Client: The target is a putative restriction endonuclease domain-containing protein from Cyanobacteriota.

Target sequence: MIAIQNRLWTVEEYHRMIDVGILTPDDKVELLDGRIIQMSPQTPPHAATTQRIDRYLQNIVRDRAEIRVQLPITLSTSEPEPDIAVVRIDPAAYGDHHPTSSEILLLIEVSYSTFDIDFNEKALIYARAGIGDYWILNILECQVYILRHPTESGYQDIIVRSPDAAITPLAFPEIAIPFSELFLP

Starting minibinder: MDYNMSDEEFDRELEAYLRAAAGDEELVSLIAEWVFARLGRALEESGTPDAEAVARRRVQRVYERARRASQ

Predicted structure:
Amino acid sequence: MIAIQNRLWTVEEYHRMIDVGILTPDDKVELLDGRIIQMSPQTPPHAATTQRIDRYLQNIVRDRAEIRVQLPITLSTSEPEPDIAVVRIDPAAYGDHHPTSSEILLLIEVSYSTFDIDFNEKALIYARAGIGDYWILNILECQVYILRHPTESGYQDIIVRSPDAAITPLAFPEIAIPFSELFLP
Amino acid sequence: MDYNMSDEEFDRELEAYLRAAAGDEELVSLIAEWVFARLGRALEESGTPDAEAVARRRVQRVYERARRASQ
């Protein structure tokens, strides 16, 4: 049995493998705390929910931020591809780098079968990176997890809401988002 | 890399990556380690006995061939 995860890879090493072409988009991987992890295939509910969130957020943030869908962010030991990243406007449109921690305003993961990874492993990675606003939409349970106050040990504020609630992103204090807009009807 | 191509085509393509990285020992090592892990998984999935040992021998053989060609 061969385990791809026996060796830990740095972000620099990961980028070099991409640059020479040995690691390609067809590999469908992300780097999580030095481990190259193959991403799960998307199911229709996951894909439809992600698209619905993207459409809604585009309408309300417009030119105040950029919305990235399943594209990389570069952290110190990881390069995940979150379902939704709301990031600062970049003059070069991120043509020369992926968004880093200081450029990220909000991360959203849509969880179907991956809740344990999103709530435990990814939450710790994002908290250690100092990402202040992290949402997990659990579409099987119809619940939204709102994670804030990042520390080295994880997020200190974890709030669970039903779809009949609303939330204000930290970066846009004048906006109230009804969670019904984020879940499929 | 197409891990389902013929052995000859696979070896030629891997050697090309290793030769393009010649002079950068760290990058050569990264390529070899990654290809070993991926080839081993592909061989295991196809039912090849001793997939890890087979993958190691093939990658090491191509690596040594690429090294000699750069000297």
């Amino acid at each position: 049995m061969i385990a791809i995860q026996n060796r830990l890879w740095t972000v620099e090493e990961y980028h070099r493998m991409i640059d020479v072409g040995i690691l390609t988009p067809d590999d469908k991987v992300e780097l999580l705390d030095g481990r190259i992890i193959q991403m799960s295939p998307q199911t229709p509910p996951h894909a439809a929910t992600t698209q619905r969130i993207d459409r809604y957020l585009q309408n309300i943030v417009r030119d105040r931020a950029e919305i990235r869908v399943q594209l990389p962010i570069t952290l110190s030991t990881s390069e995940p591809e979150p379902d939704i990243a709301v990031v600062r406007i970049d003059p070069a449109a991120y043509g020369d780098h992926h968004p880093t921690s200081s450029e990220i305003l909000l991360l959203i993961e849509v969880s179907y079968s991956t809740f344990d990874i999103d709530f435990n492993e990814k939450a710790l990675i994002y908290a250690r990176a100092g990402i202040g606003d992290y949402w997990i939409l659990n579409i099987l349970e119809c619940q939204v997890y709102i994670l804030r106050h990042p520390t080295e040990s994880g997020y200190q504020d974890i709030i669970v809401r039903s779809p009949d609630a609303a939330i204000t992103p930290l970066a846009f204090p004048e906006i109230a988002i009804p969670f019904s807009e984020l879940f499929l009807p | 890399m197409d891990y389902n191509m013929s052995d000859e085509e696979f070896d030629r393509e891997l050697e090309a990556y290793l030769r393009a990285a010649a002079g950068d020992e760290e990058l050569v090592s990264l390529i070899a380690e990654w290809v070993f892990a991926r080839l081993g998984r592909a061989l295991e999935e196809s039912g090849t006995p001793d997939a890890e040992a087979v993958a190691r021998r093939r990658v090491q053989r191509v690596y040594e061939r690429a090294r000699r060609a750069s000297q």

Consultant: Every structure and binding outcome here is a computed prediction, not a laboratory measurement.

Client: The first variant changes the binder's D to E at position 24 and R to K at position 38. D24 forms a salt bridge with target R16, and R38 with target D27. Where does it stand relative to the starting design?

Consultant: Behind it in predicted binding, so the start remains the running best. The model cannot place this variant reliably on the target. Both charges are preserved, so side-chain reach or shape may matter, but either change could be responsible.

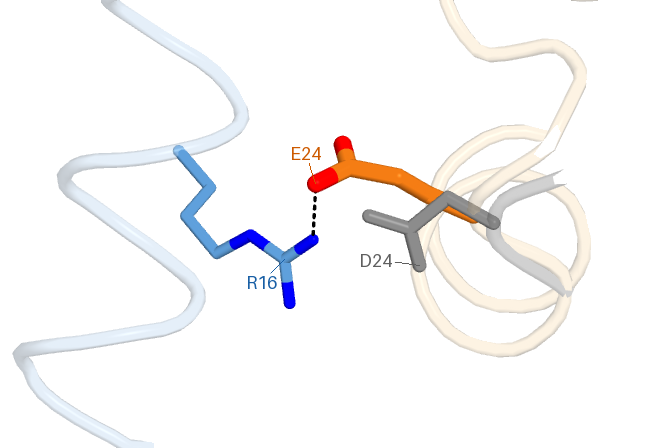
D to E at position 24 beside target R16, with the old side chain gray, the new one orange and target residues blue. Throughout, dashed lines are the polar contacts of just the one model drawn; the description keeps to bonds found in a majority of the models.

Client: In helix 2, take E to N at position 33 and A to Q at position 37. E33 lies against target R7 and W9, pairing with R7's charge, while A37 has no lasting contact. Is this predicted to be the better binder?

Consultant: Yes, far better, and it becomes the running best. N33 still touches R7 and W9 and hydrogen-bonds to the backbone of target A3 and Q5. Q37 only grazes the target. The binder shifts, bringing its F36, R56 and V59 against the target's N-terminal segment. That broader interface probably explains the gain, though neither change can take the credit alone.

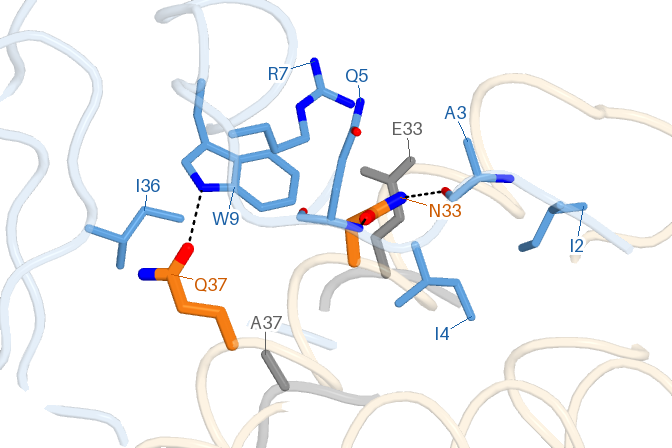
E to N at position 33 and A to Q at position 37, with target A3, Q5, R7 and W9.

Client: On that new background, does D to E at position 24 alone weaken binding? D24 still pairs with target R16.

Consultant: No, predicted binding looks unaffected, and the running best keeps D24. E24 preserves the salt bridge, although binder E26 loses its own to R16. Either acid seems to serve, which casts suspicion on the earlier lysine at position 38, albeit in a different background.

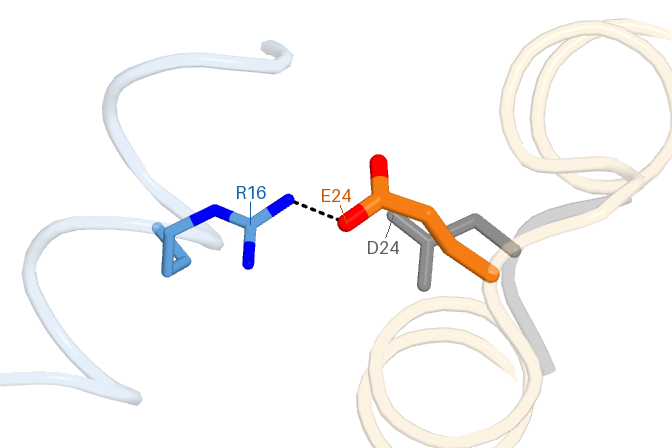
D to E at position 24, with target R16.

Client: Consider L to F at position 30 and R to L at position 56. L30 rests against target W9, E13, R16 and M17. R56, in helix 3, touches target I4 and hydrogen-bonds to its backbone. Assess whether the pair damages binding.

Consultant: It does; predicted binding suffers, so neither is kept. F30 retains those neighbours and adds target I22, while L56 touches I4 without the hydrogen bond. Binder Y17 also loses its hold on target G21. The larger ring may disturb nearby packing, or the missing bond at position 56 may be the cost.

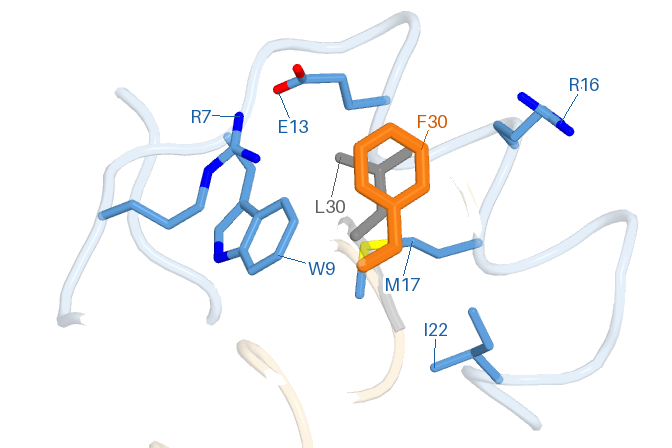
L to F at position 30, with target W9, E13, R16, M17 and I22.

Client: Next come N to E at position 33 and F to L at position 36. N33 bonds to the backbone of target A3 and Q5, and F36 covers target I4, Q5 and N6. Where does this stand against the running best?

Consultant: Far behind in the predictions, and it is set aside. E33 regains its salt bridge with target R7 but lacks the backbone bonds, L36 finds no stable partner, and helix 3 loses contacts with target I4. The salt bridge appears a poor substitute for holding the N-terminal segment.

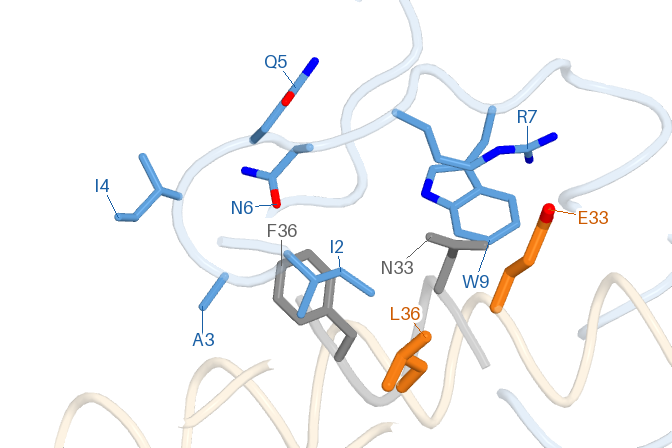
N to E at position 33 and F to L at position 36, with target A3, I4, Q5, N6 and R7.

Client: What about Y to R at position 63? This helix 3 tyrosine lies against target M1 and I2. Is the variant predicted to bind better?

Consultant: No, far worse, so Y63 stays. R63 makes no persistent contact, and binder N33 loses its backbone bonds. The ring probably gives the target's hydrophobic tip a resting surface that a flexible, charged arginine cannot.

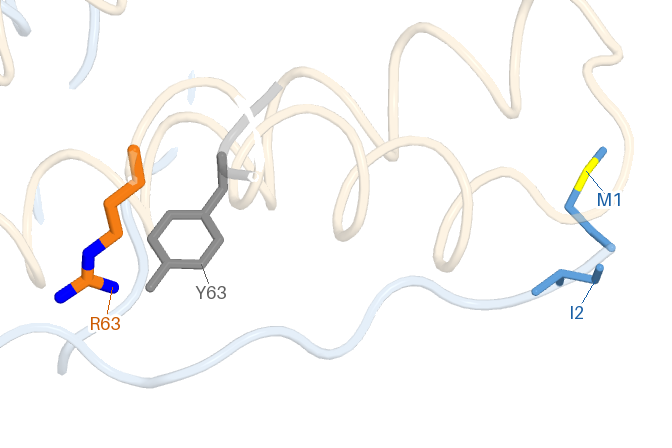
Y to R at position 63, with target M1 and I2.

Client: Take F to I at position 36 with V to Y at position 59. Both original residues touch target I4, and F36 also meets Q5 and N6. Does this weaken binding?

Consultant: Yes, the predicted loss is large, and both are dropped. No dependable bound arrangement emerges, so there are no contacts to explain it. Tyrosine might crowd I4, or the branched isoleucine might fit poorly against that segment.

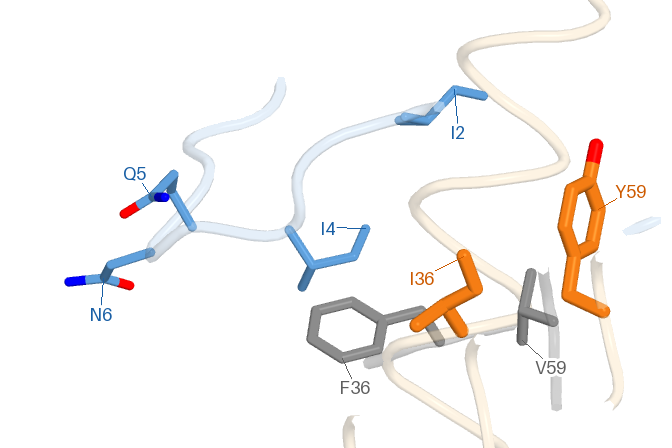
F to I at position 36 and V to Y at position 59, with target I4, Q5 and N6.

Client: Assess whether L to K at position 30 damages binding. The leucine sits among target W9, E13, R16 and M17.

Consultant: It does; modelled binding suffers badly, and L30 stays. The complex is too uncertain to read. A likely cause is the cost of burying a charge against W9 and M17, near the positive R16, even with E13 close by.

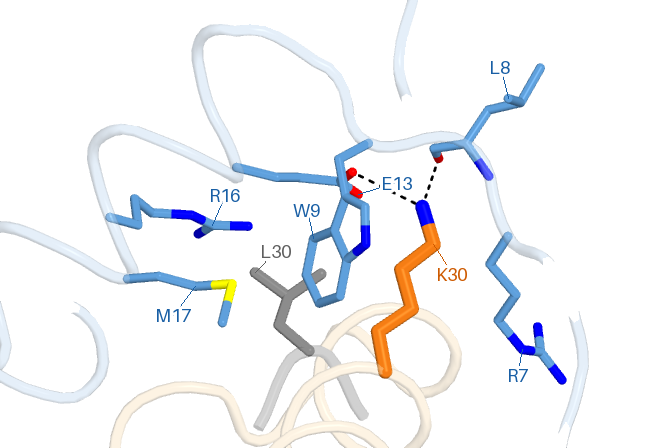
L to K at position 30, with target W9, E13, R16 and M17.

Client: Now L to H at position 30 and F to Y at position 36. L30 occupies that patch around target W9 and M17, and F36 lies along target I4 to N6. Where does this variant rank?

Consultant: It is predicted far behind the running best and is not kept. Again the model settles on no reliable placement. Both changes add polarity to packing surfaces. Histidine's part would fit the lysine result, but the new hydroxyl could also contribute.

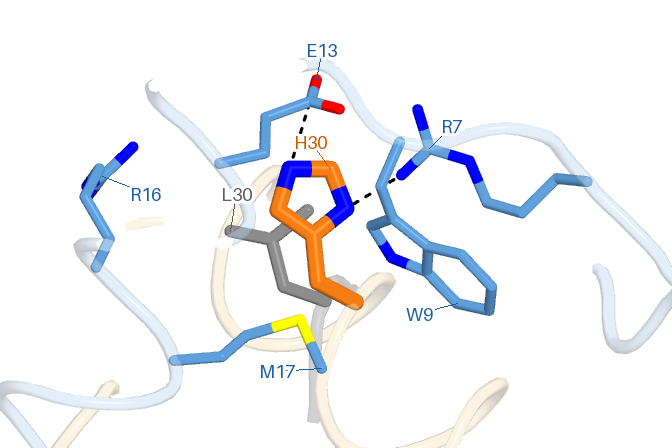
L to H at position 30, with target W9, E13, R16 and M17.

Client: In helix 2, W34 nestles among target W9, M17, I22, L23 and I36. Is W to F at position 34 predicted to give the better binder?

Consultant: Yes, predicted better, and it becomes the running best. F34 keeps the same hydrophobic neighbours. Binder M1 gains a backbone hydrogen bond with target I22, and binder R38 bonds to target Q38. The smaller, wholly nonpolar ring probably sits more comfortably in this pocket.

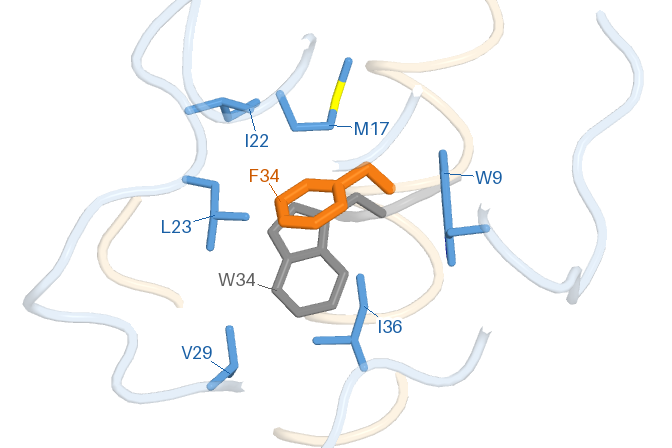
W to F at position 34, with target W9, M17, I22, L23 and I36.

Client: Then there is R to K at position 41 with V to I at position 59. R41 just brushes target I36, and V59 contacts target I4. Does the pair weaken binding?

Consultant: No, computed binding looks unchanged, and the running best stands. K41 skims target Q38, I59 still meets I4, and binder Q60 gains a bond to the backbone of target I2. Both changes preserve the side chain's character, which may be why they are tolerated.

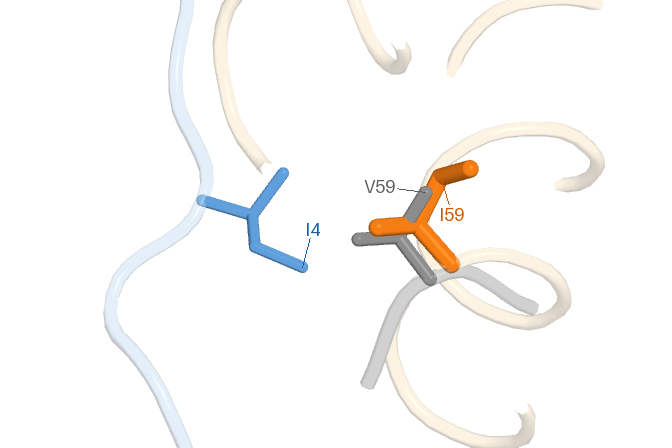
V to I at position 59, with target I4.

Client: Consider Y to F at position 3 and Q to V at position 37. Y3, in a loop, hardly reaches target D27. Q37 touches target N6 and W9 and bonds to the backbone of R7. Assess whether these damage binding.

Consultant: They do; predicted binding falls sharply, so neither carries forward. F3 has no regular contact, V37 only grazes target Q5, N6 and W9, and binder R38 loses its bond to target Q38. Valine's side chain cannot hydrogen-bond, making it the likelier cause, though it is not isolated here.

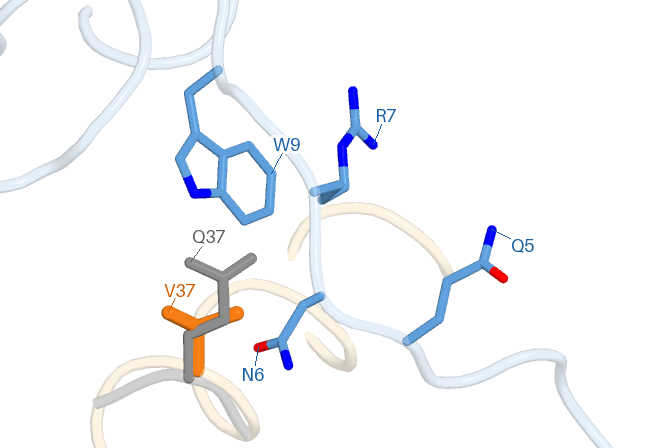
Q to V at position 37, with target Q5, N6, R7 and W9.

Client: How does V to I at position 28 with F to Y at position 34 compare with the running best? V28 lightly touches target I2, and F34 fills the hydrophobic pocket.

Consultant: It falls far behind in predicted binding and is discarded. I28 and Y34 keep their predecessors' neighbours, but binder M1 and Q37 lose their bonds to the target backbone. A hydroxyl in a nonpolar pocket is a plausible cause, although position 28 may share the blame.

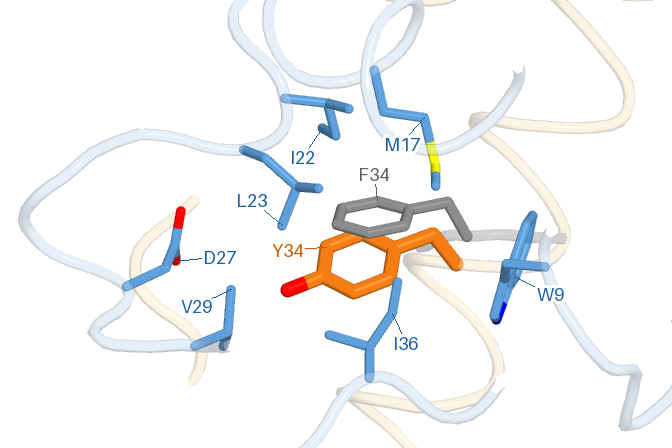
F to Y at position 34, with target W9, M17, I22, L23 and I36.

Client: In helix 2, A32 has only a glancing contact with target I2. Is A to F at position 32 predicted to bind better?

Consultant: No, predicted comparable, so A32 stays. F32 finds no consistent partner. Binder N33 loses its backbone bonds, while binder I31, E44 and E52 gain contacts with target I22, Q5 and I4, respectively. These shifts may offset each other.

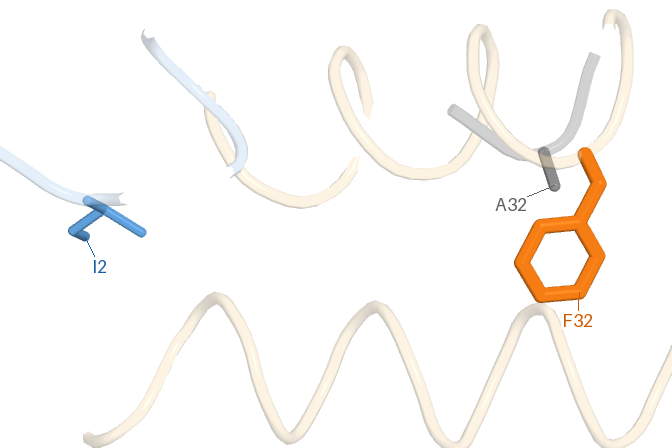
A to F at position 32, with target I2.

Client: Take N to L at position 33 and F to M at position 36. N33 bonds to the backbone of target A3 and Q5 and touches W9, while F36 lies on target I4, Q5 and N6. Does this weaken binding?

Consultant: No, it is predicted to strengthen it, and this becomes the running best. L33 and M36 both settle against target I4, and binder Q37 now touches I4 and bonds to its backbone. Hydrophobic packing around I4, helped by that bond, seems to more than replace the asparagine's hydrogen bonds. The two changes cannot be credited separately.

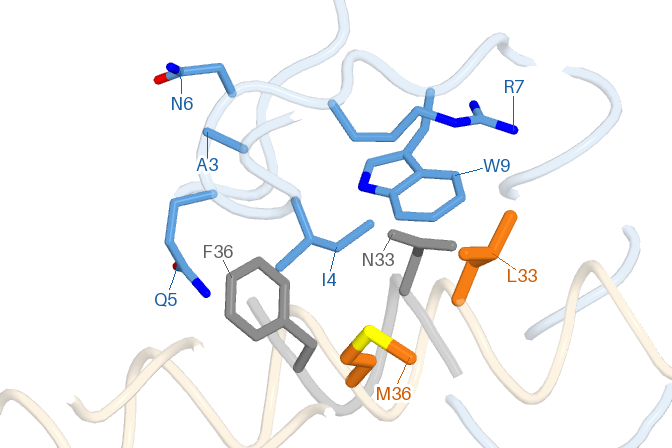
N to L at position 33 and F to M at position 36, with target A3, I4, Q5, N6 and W9.

Client: Which design is best overall?

Consultant: That one, predicted to bind far better than the start. It carries E to L at position 33, W to F at position 34, F to M at position 36 and A to Q at position 37.

Final sequence: MDYNMSDEEFDRELEAYLRAAAGDEELVSLIALFVMQRLGRALEESGTPDAEAVARRRVQRVYERARRASQ

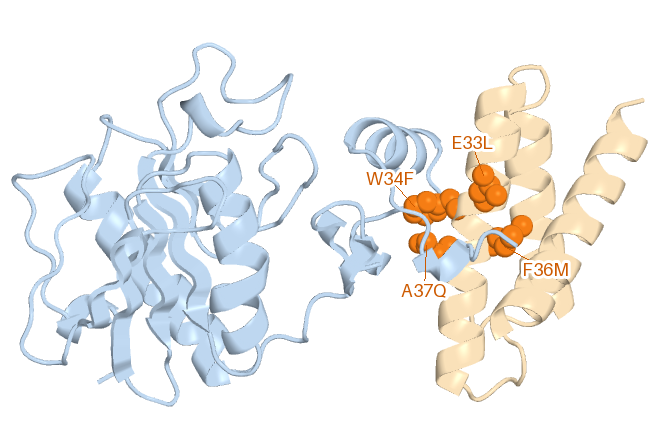
The final complex, with the target pale blue, the binder pale orange and side chains that differ from the start as orange spheres.

Client: What does this target want from a binder?

Consultant: The predictions favor a nonpolar core on helix 2: leucine at position 30 against target W9 and M17, and phenylalanine at 34 in the adjoining pocket. Around it, they favor an acid at 24 facing target R16 and probably arginine at 38 facing target D27, while binder Y17 holds the backbone of target G21.

They also favor gripping the target's N-terminal segment, with leucine at 33 and methionine at 36 together on target I4, glutamine at 37 bonding to the target backbone, and tyrosine retained at 63. Valine or isoleucine serves at 59.

The clearest things to avoid are lysine at 30 and arginine at 63. Rings at 30, glutamate at 33, tyrosine at 34 or 59, and valine at 37 also look unfavorable, though each is judged only alongside another change.